# Designing a minibinder against UPF0235 protein A2W26_06695

The starting design is an 80-residue minibinder that meets its target, the bacterial UPF0235 protein A2W26_06695, with two helices and the acidic loop between them.

Target sequence: MCVGVRVSPSSSRVEVRGPYGERLKVALSAPPEDNRANHQLEEVLAEWLDVGREQVGVQAGHASRDKVVAFTGIDQAELRTRLERLLRERQERTGAR

Starting design: SNLINGIENLIIDLDEDFEEVTDEELITYLKWNKFTKEEIEIMIEFVKELKKPGIKVYEEYKKDLELAKKSFKKFLKKLQ

Folding the sequences together gives this model.
Amino acid sequence: MCVGVRVSPSSSRVEVRGPYGERLKVALSAPPEDNRANHQLEEVLAEWLDVGREQVGVQAGHASRDKVVAFTGIDQAELRTRLERLLRERQERTGAR
Amino acid sequence: SNLINGIENLIIDLDEDFEEVTDEELITYLKWNKFTKEEIEIMIEFVKELKKPGIKVYEEYKKDLELAKKSFKKFLKKLQ
Repeated sequence: MCVGVRVSPSSSRVEVRGPYGERLKVALSAPPEDNRANHQLEEVLAEWLDVGREQVGVQAGHASRDKVVAFTGIDQAELRTRLERLLRERQERTGAR
Repeated sequence: SNLINGIENLIIDLDEDFEEVTDEELITYLKWNKFTKEEIEIMIEFVKELKKPGIKVYEEYKKDLELAKKSFKKFLKKLQ
């Protein structure tokens, strides 16, 4: 399964920020240089979605803020459920801001 | 008040995408945050107004969210 991601690098916060068109908007603290933002993106998505680090990889857009992230070894319906939960939890924090 | 807080959250979450954000991207974000069609239209028009004074003004709003809230309140009064 592939997920489109819009990245905000060098941010003061590391968080999902919500849907952004057909993509997931994600803030990262790492700078974009030397694949640091790509590595951090893979790490945080693995953590947030409770999958192994090897199950997550930037598939396209390595030098772009618009990225495609591939997930392997997890059922597509289960991954969608976890993504929906991630967004719902963020929405609840946004409403409390 | 939910609309005022919504603008604050929008400014934080847009971050550097302010200059390139499309109406479609704003609509998906704002619908996810449960704003009504009318509220979404108001917030999109405000983003367009922010673009008129240039990127420097937007960067100040990111640093001073109370200034951004004051600006939005003035914008709302103009709409009457």

The binder's first helix lies against target Arg17 and the C-terminal region around Thr94. Its loop faces target Arg6, Lys25 and Arg65, and its second helix runs past target Tyr20, setting binder Trp32 between a target strand and helix. All structures and binding outcomes here are computed rather than measured. Changes are always made in the binder.

## The first helix and the acidic loop

The Asn9Leu, Glu20Asp variant is set against the starting design, and its predicted binding is inferior. Asn9 hydrogen-bonds to the target's Thr94 backbone and Arg97, which a leucine side chain cannot do. The shorter Asp20 loses the salt bridge to target Arg6. Neither new residue finds a steady partner, so either could be responsible.

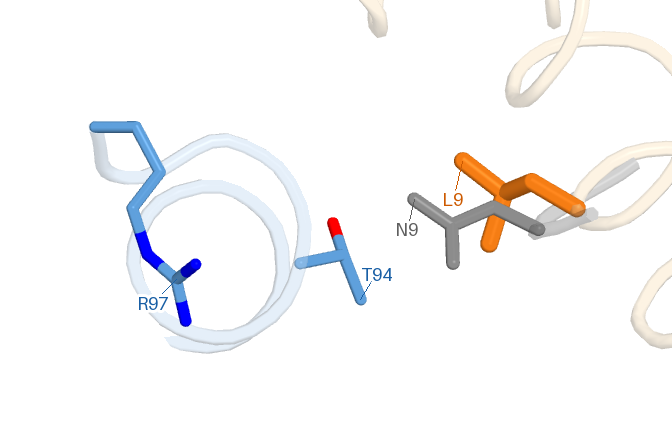
Asn9Leu beside target Thr94 and Arg97, with the old side chain gray, the new one orange and target residues blue. In every panel, a dashed line is a polar contact in that particular model; the description keeps to bonds found in a majority of the models.

The predicted effect of Glu16Phe with Val21Ile is strongly detrimental, and no reliable complex emerges. In the loop, Glu16 hydrogen-bonds to target Ser8 and pairs with Arg65, while Val21 rests on target Tyr20. A bulky, nonpolar ring plausibly suits the Ser8 site poorly, though the isoleucine may also contribute.

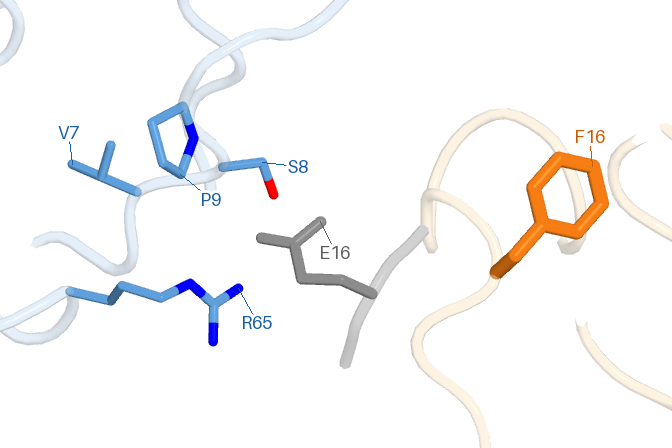
Glu16Phe overlaid on the earlier pose, near target Ser8 and Arg65.

With Glu16Asp and Trp32Asn, engagement with the target likely fades sharply, and the binder's placement becomes uncertain. Aspartate keeps the charge at 16. Asparagine, however, is much too small to cover the target surface under Trp32, which spans Arg17, Gly18, Pro19, Leu87, Arg90 and Gln91. That loss is the likelier cause.

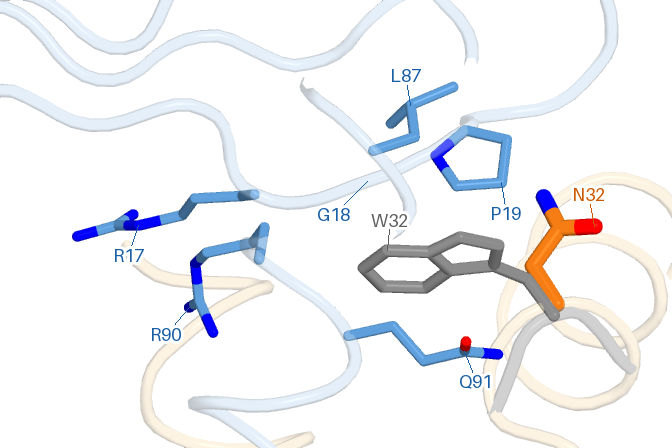
Trp32Asn overlaid on the earlier pose, near target Pro19, Leu87 and Gln91.

Next come Asp15Asn and Glu25Leu. They are predicted to hurt binding badly, leaving no dependable pose. Asp15 forms a salt bridge with target Arg17, and Glu25, on the second helix, bridges to target Arg23 and hydrogen-bonds to Tyr20. Removing both charges probably weakens the match to this basic surface.

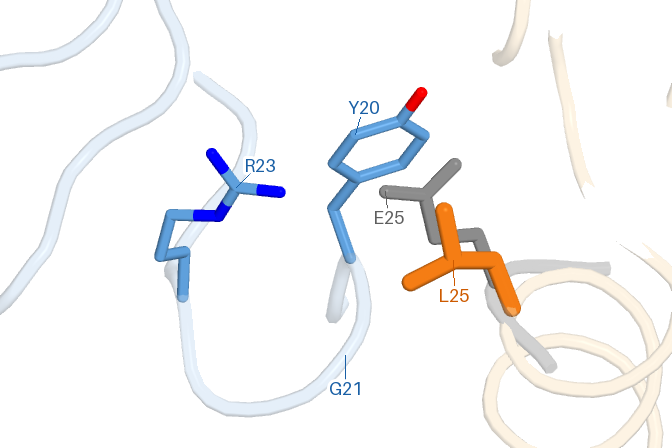
Glu25Leu beside target Tyr20, Gly21 and Arg23.

Compared with the starting design, still the best design so far, the Glu16Gln, Tyr29His variant has inferior predicted binding. Gln16 reaches the backbone of target Pro9 but gives up the Ser8 hydrogen bond and Arg65 salt bridge. Where Tyr29 only grazes the target, His29 bonds to its Arg17 backbone and touches Tyr20. These gains apparently fail to offset the losses, which include binder Asp13's bridges to target Arg17 and Arg97.

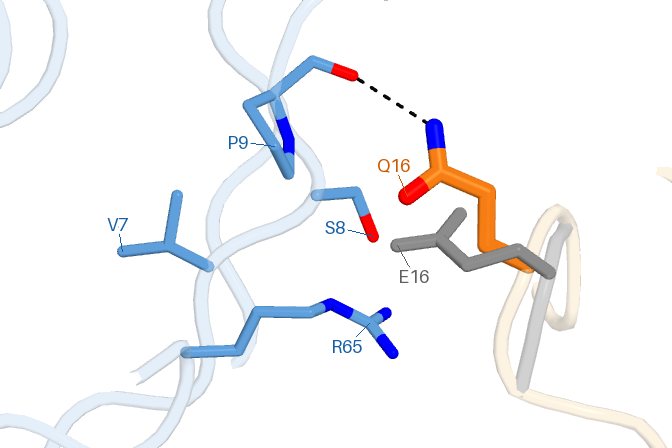
Glu16Gln beside target Ser8, Pro9 and Arg65.

The computed effect of Asp15Glu, Glu16Leu and Val21Leu is detrimental, and the binder shifts. Glu15 trades target Arg17 for Arg65, Leu16 makes no lasting contact, and Leu21 stays on target Tyr20. Binder Glu20 ends up near target Asp66, a pairing of like charges that may add to the cost.

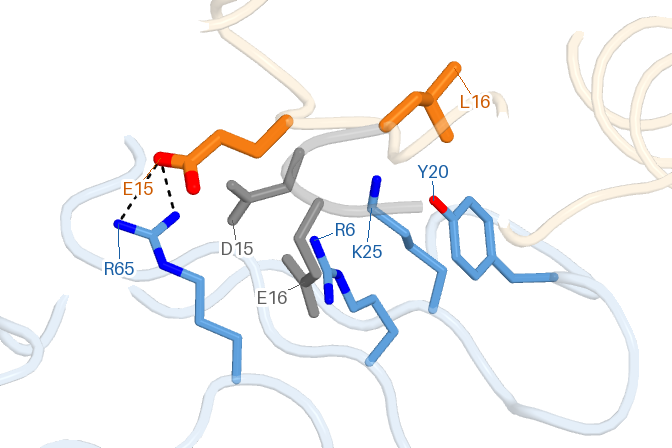
Asp15Glu and Glu16Leu near target Arg6, Tyr20, Lys25 and Arg65, with the old binder overlaid on the new pose.

## The helix faces and the target's strands

With Asp13Tyr and Trp32Phe, engagement likely fades. Tyr13, on the first helix, exchanges salt bridges to target Arg17, Arg90 and Arg97 for packing on Arg17 and Lys25 and hydrogen bonds to the Pro19 backbone and Lys25. Phe32 keeps target Pro19, Leu87 and Gln91, but the smaller ring misses Arg17, Gly18 and Arg90. The two effects cannot be separated.

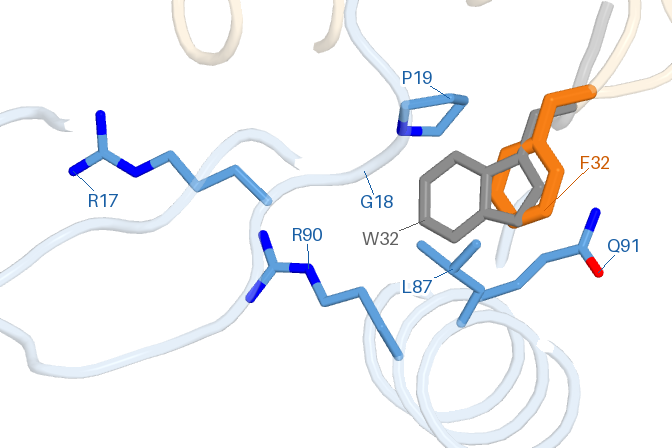
Trp32Phe among target Arg17, Gly18, Pro19, Leu87, Arg90 and Gln91.

Consider Asn9Tyr, Glu16Lys and Lys34Leu. Together they are expected to hurt binding severely, and the model cannot settle on a pose. Lys16 would put a positive charge beside target Arg65, making repulsion a reasonable suspect. Tyr9 also replaces a compact partner for target Thr94, whereas Lys34 only brushes target Gln91.

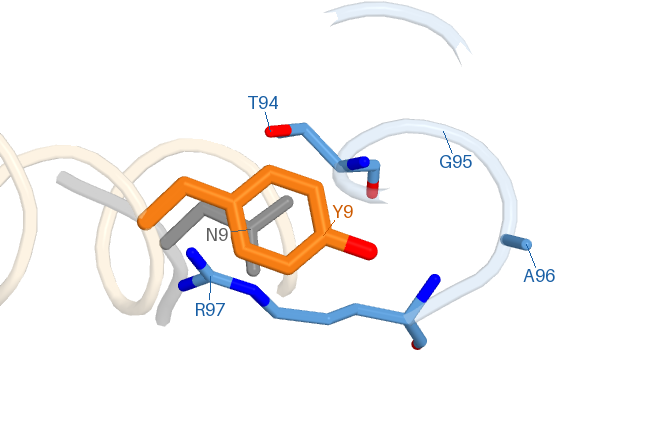
Asn9Tyr overlaid on the earlier pose, near target Thr94 and Arg97.

The Val21Leu, Thr28Val, Trp32Ser variant is far inferior to the best design so far in predicted binding, with no trustworthy complex. Besides enlarging the residue against target Tyr20, it removes the Thr28 hydroxyl that bonds to the target's Gly21 backbone. Serine at 32 would leave target Pro19 and Leu87 uncovered, probably the largest loss.

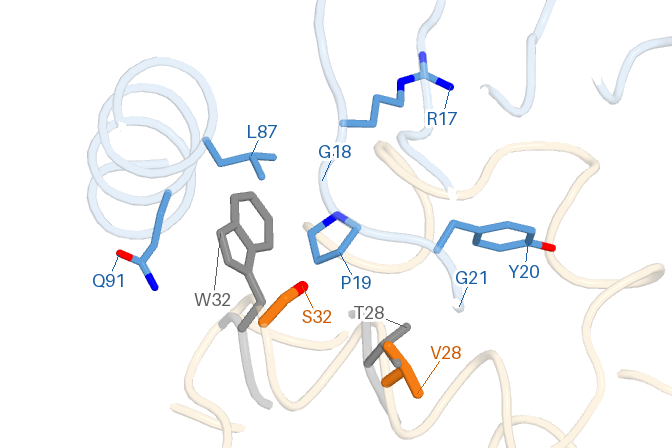
Trp32Ser and Thr28Val overlaid on the earlier pose, near target Pro19, Gly21, Leu87 and Gln91.

The modelled effect of Asp17Arg with Tyr29Ser is strongly detrimental, and no convincing pose remains. Asp17 sits in the loop, forming salt bridges with target Arg6, Lys25 and Arg65, so an arginine there would presumably be repelled. Tyr29 has little target contact, although it might support the binder's fold.

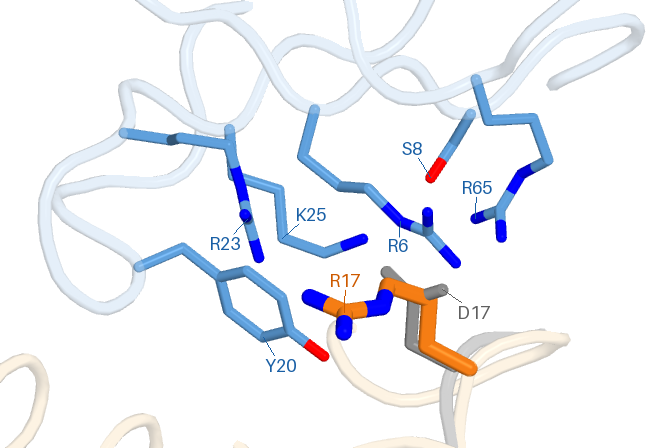
Asp17Arg overlaid on the earlier pose, near target Arg6, Lys25 and Arg65.

## The Ser8, Tyr20 and Thr94 sites on the target

With Glu16Asp, Glu24Ile and Asn33Tyr, engagement likely intensifies. Asp16 preserves the contacts with target Ser8 and Arg65, and position 24 has no steady partner before or after. At the end of the second helix, Asn33 only skims the target, while Tyr33 packs against its Gln91 and Gly95 and hydrogen-bonds to Thr94. This is a plausible, though unisolated, source of the gain. All three changes carry forward.

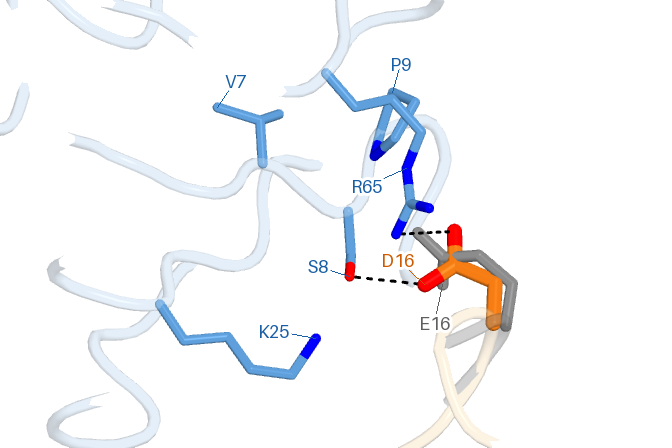
Glu16Asp beside target Ser8, Pro9, Lys25 and Arg65.

Now take Asp13Trp and Asp16Asn. They are predicted to help binding, and both join the best design so far. Trp13 gives up salt bridges to target Arg17 and Arg90 but leaves no acid near target Glu15. It lies against target Arg17, Tyr20 and Lys25, bonding to the Pro19 backbone and, through its own backbone, to Lys25. The long stems of arginine and lysine offer good packing for a broad ring. Asn16 keeps only the hydrogen bond to target Ser8, so a charge at 16 appears dispensable.

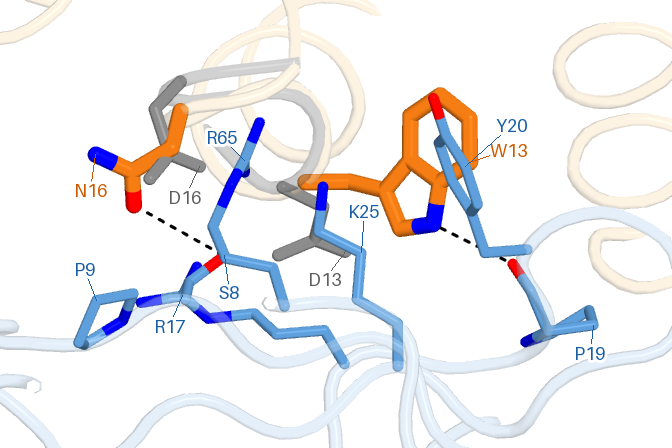
Asp13Trp and Asp16Asn near target Ser8, Arg17, Pro19, Tyr20, Lys25 and Arg65.

Set against this updated design, the Trp13Leu, Asn16Asp, Trp32Asn variant has far inferior predicted binding and no credible pose. Asp16 has already been tolerated, which points to the lost tryptophans. Leucine cannot donate Trp13's hydrogen bond to target Pro19, and asparagine cannot span the surface from Pro19 to Leu87.

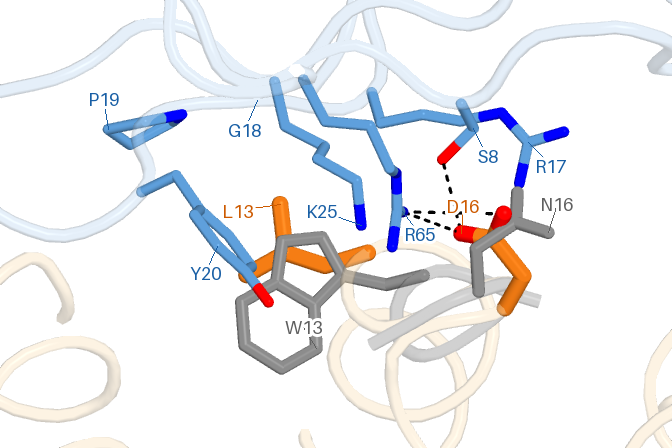
Trp13Leu and Asn16Asp near target Ser8, Arg17, Pro19, Tyr20 and Lys25.

The predicted effect of Glu25Thr, Trp32Phe and Lys34Asn is strongly detrimental, leaving the complex ill defined. Each change shrinks a contacting residue: Glu25 lies on target Tyr20, Trp32 on the patch around target Leu87, and Lys34 now on target Arg97. Phe32 has held a pose before, so the accompanying changes may deepen the loss.

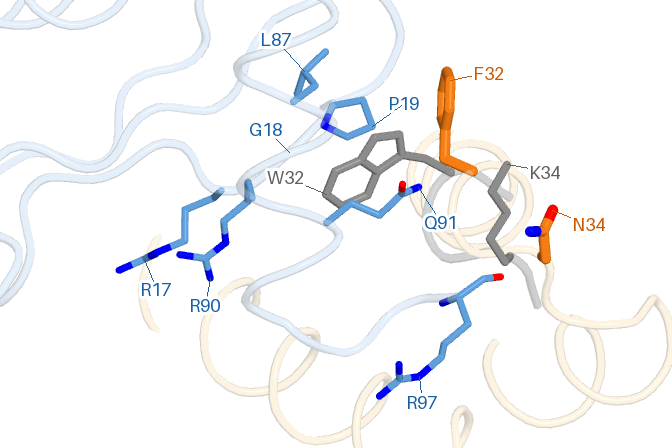
Trp32Phe and Lys34Asn overlaid on the earlier pose, near target Pro19, Leu87, Gln91 and Arg97.

With Tyr29Ile and Tyr33Ser, engagement likely fades sharply, and the binder has no reliable placement. Serine removes the ring that rests on target Thr94 and Ala96 and hydrogen-bonds to Thr94. Tyr29 only grazes target Arg17 and Pro19, yet every variant replacing it fares worse, so it may matter in ways its contacts do not show.

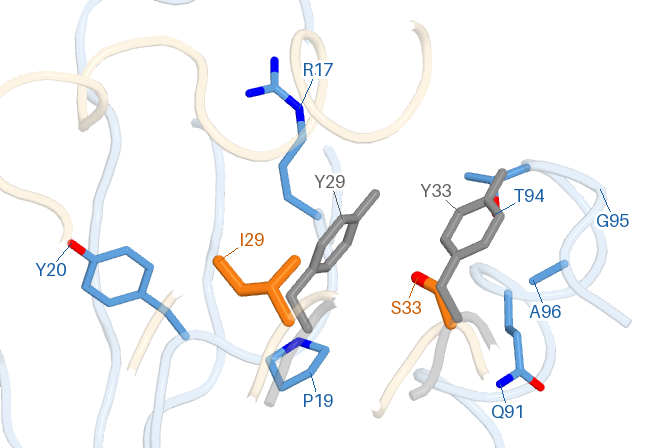
Tyr33Ser and Tyr29Ile overlaid on the earlier pose, near target Arg17, Pro19, Thr94 and Ala96.

Consider Trp13Tyr with Glu20Asp. The pair is expected to hurt binding. Tyr13 keeps the hydrogen bonds and the packing on target Arg17 and Lys25, but no longer reaches Tyr20. Asp20 retains Glu20's salt bridges to target Arg6 and Arg65. The smaller ring is the more visible explanation, although Glu20Asp also appears in an earlier unfavorable variant.

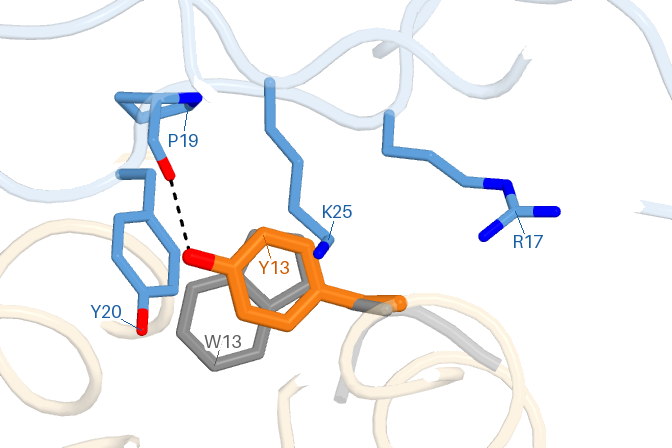
Trp13Tyr beside target Arg17, Pro19, Tyr20 and Lys25.

## The target's C-terminal region and its neighbors

The Asn9Asp, Asp17Val, Trp32Glu variant is far inferior to the best design so far in modelled binding, and no clear pose forms. Valine cannot pair with target Arg6, Lys25 and Arg65, while glutamate brings a charge to the nonpolar Pro19 and Leu87. Either could explain the result, masking any effect of Asp9 beside target Thr94.

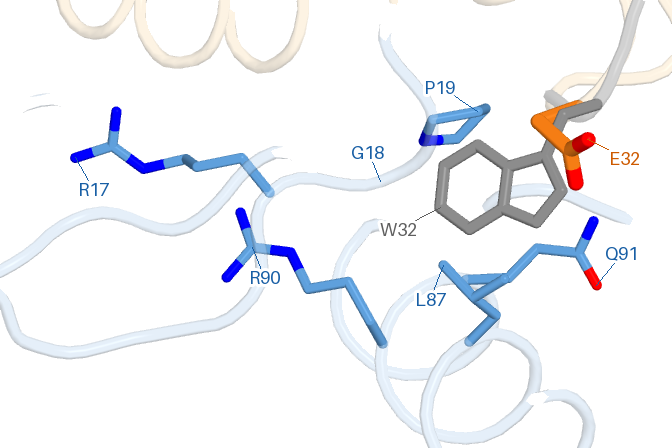
Trp32Glu overlaid on the earlier pose, near target Pro19, Leu87, Arg90 and Gln91.

The computed effect of Asn9His with Tyr33Thr is favorable, and both carry forward. His9 rests on target Thr94 without Asn9's hydrogen bond. Thr33 loses the tyrosine's hydrogen bonds and only brushes target Thr94 and Ala96, while binder Phe35 gains packing on Ala96. The contacts do not readily explain the improvement, but a ring at 33 is evidently not required.

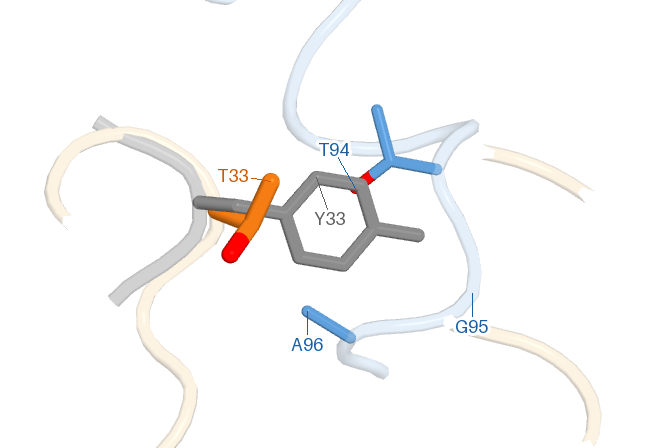
Tyr33Thr beside target Thr94, Gly95 and Ala96.

With Asn2Tyr and Val21Trp, engagement likely fades sharply, and the model finds no dependable complex. Asn2, at the start of the first helix, only skims target Ala96 and Arg97, and Val21 now only skims target Tyr20. Such light contacts explain little, though the bulky replacements might crowd the interface or distort the loop.

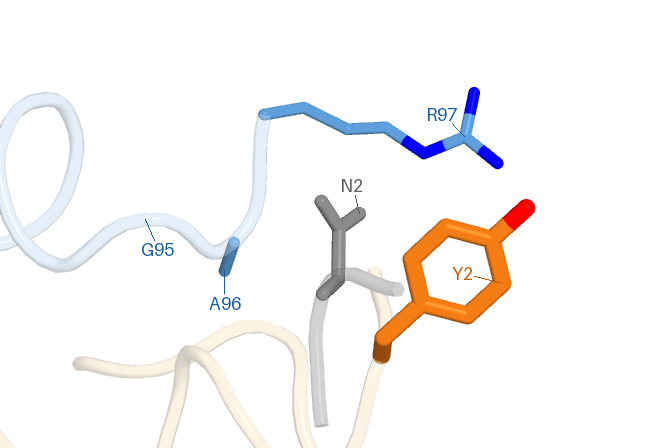
Asn2Tyr overlaid on the earlier pose, near target Gly95, Ala96 and Arg97.

## What the target wants from a binder

The best design overall carries Asn9His, Asp13Trp, Glu16Asn, Glu24Ile and Asn33Thr. Its modelled interface is confident, and its predicted binding is far better than the starting design's.

Final design: SNLINGIEHLIIWLDNDFEEVTDIELITYLKWTKFTKEEIEIMIEFVKELKKPGIKVYEEYKKDLELAKKSFKKFLKKLQ

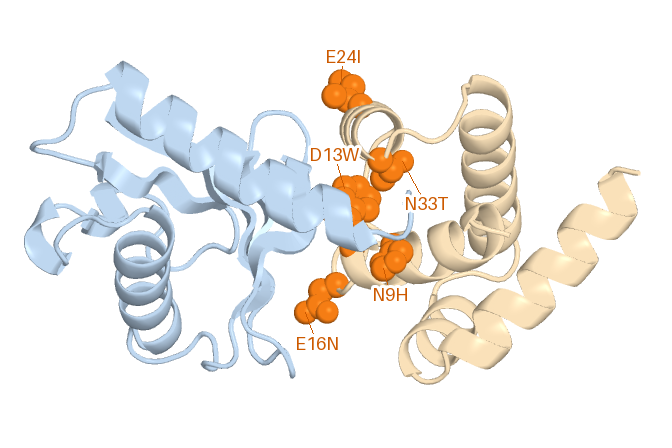
The whole final complex, with the target pale blue, the binder pale orange and side chains that differ from the start shown as orange spheres.

The predictions favor two tryptophans on either side of target Pro19. Binder Trp13 covers target Arg17, Tyr20 and Lys25, and binder Trp32 spans target Gly18, Pro19, Leu87, Arg90 and Gln91. Variants replacing either with something smaller, even another aromatic, all fare worse, though always alongside other changes.

They also favor acids facing the target's basic residues: binder Asp15 at Arg17, Asp17 at Arg6, Lys25 and Arg65, Glu20 at Arg6 and Arg65, and Glu25 at Arg23. Binder position 16 seems to suit a short polar side chain, charged or neutral. At the edge, binder His9 and Phe35 pack on target Thr94 and Ala96, and position 33 accepts threonine or tyrosine.

The predictions argue against positive charges in the binder's acidic loop, nonpolar residues at 16 or 17, enlarging Val21, and replacing Tyr29 merely because it makes little contact with the target.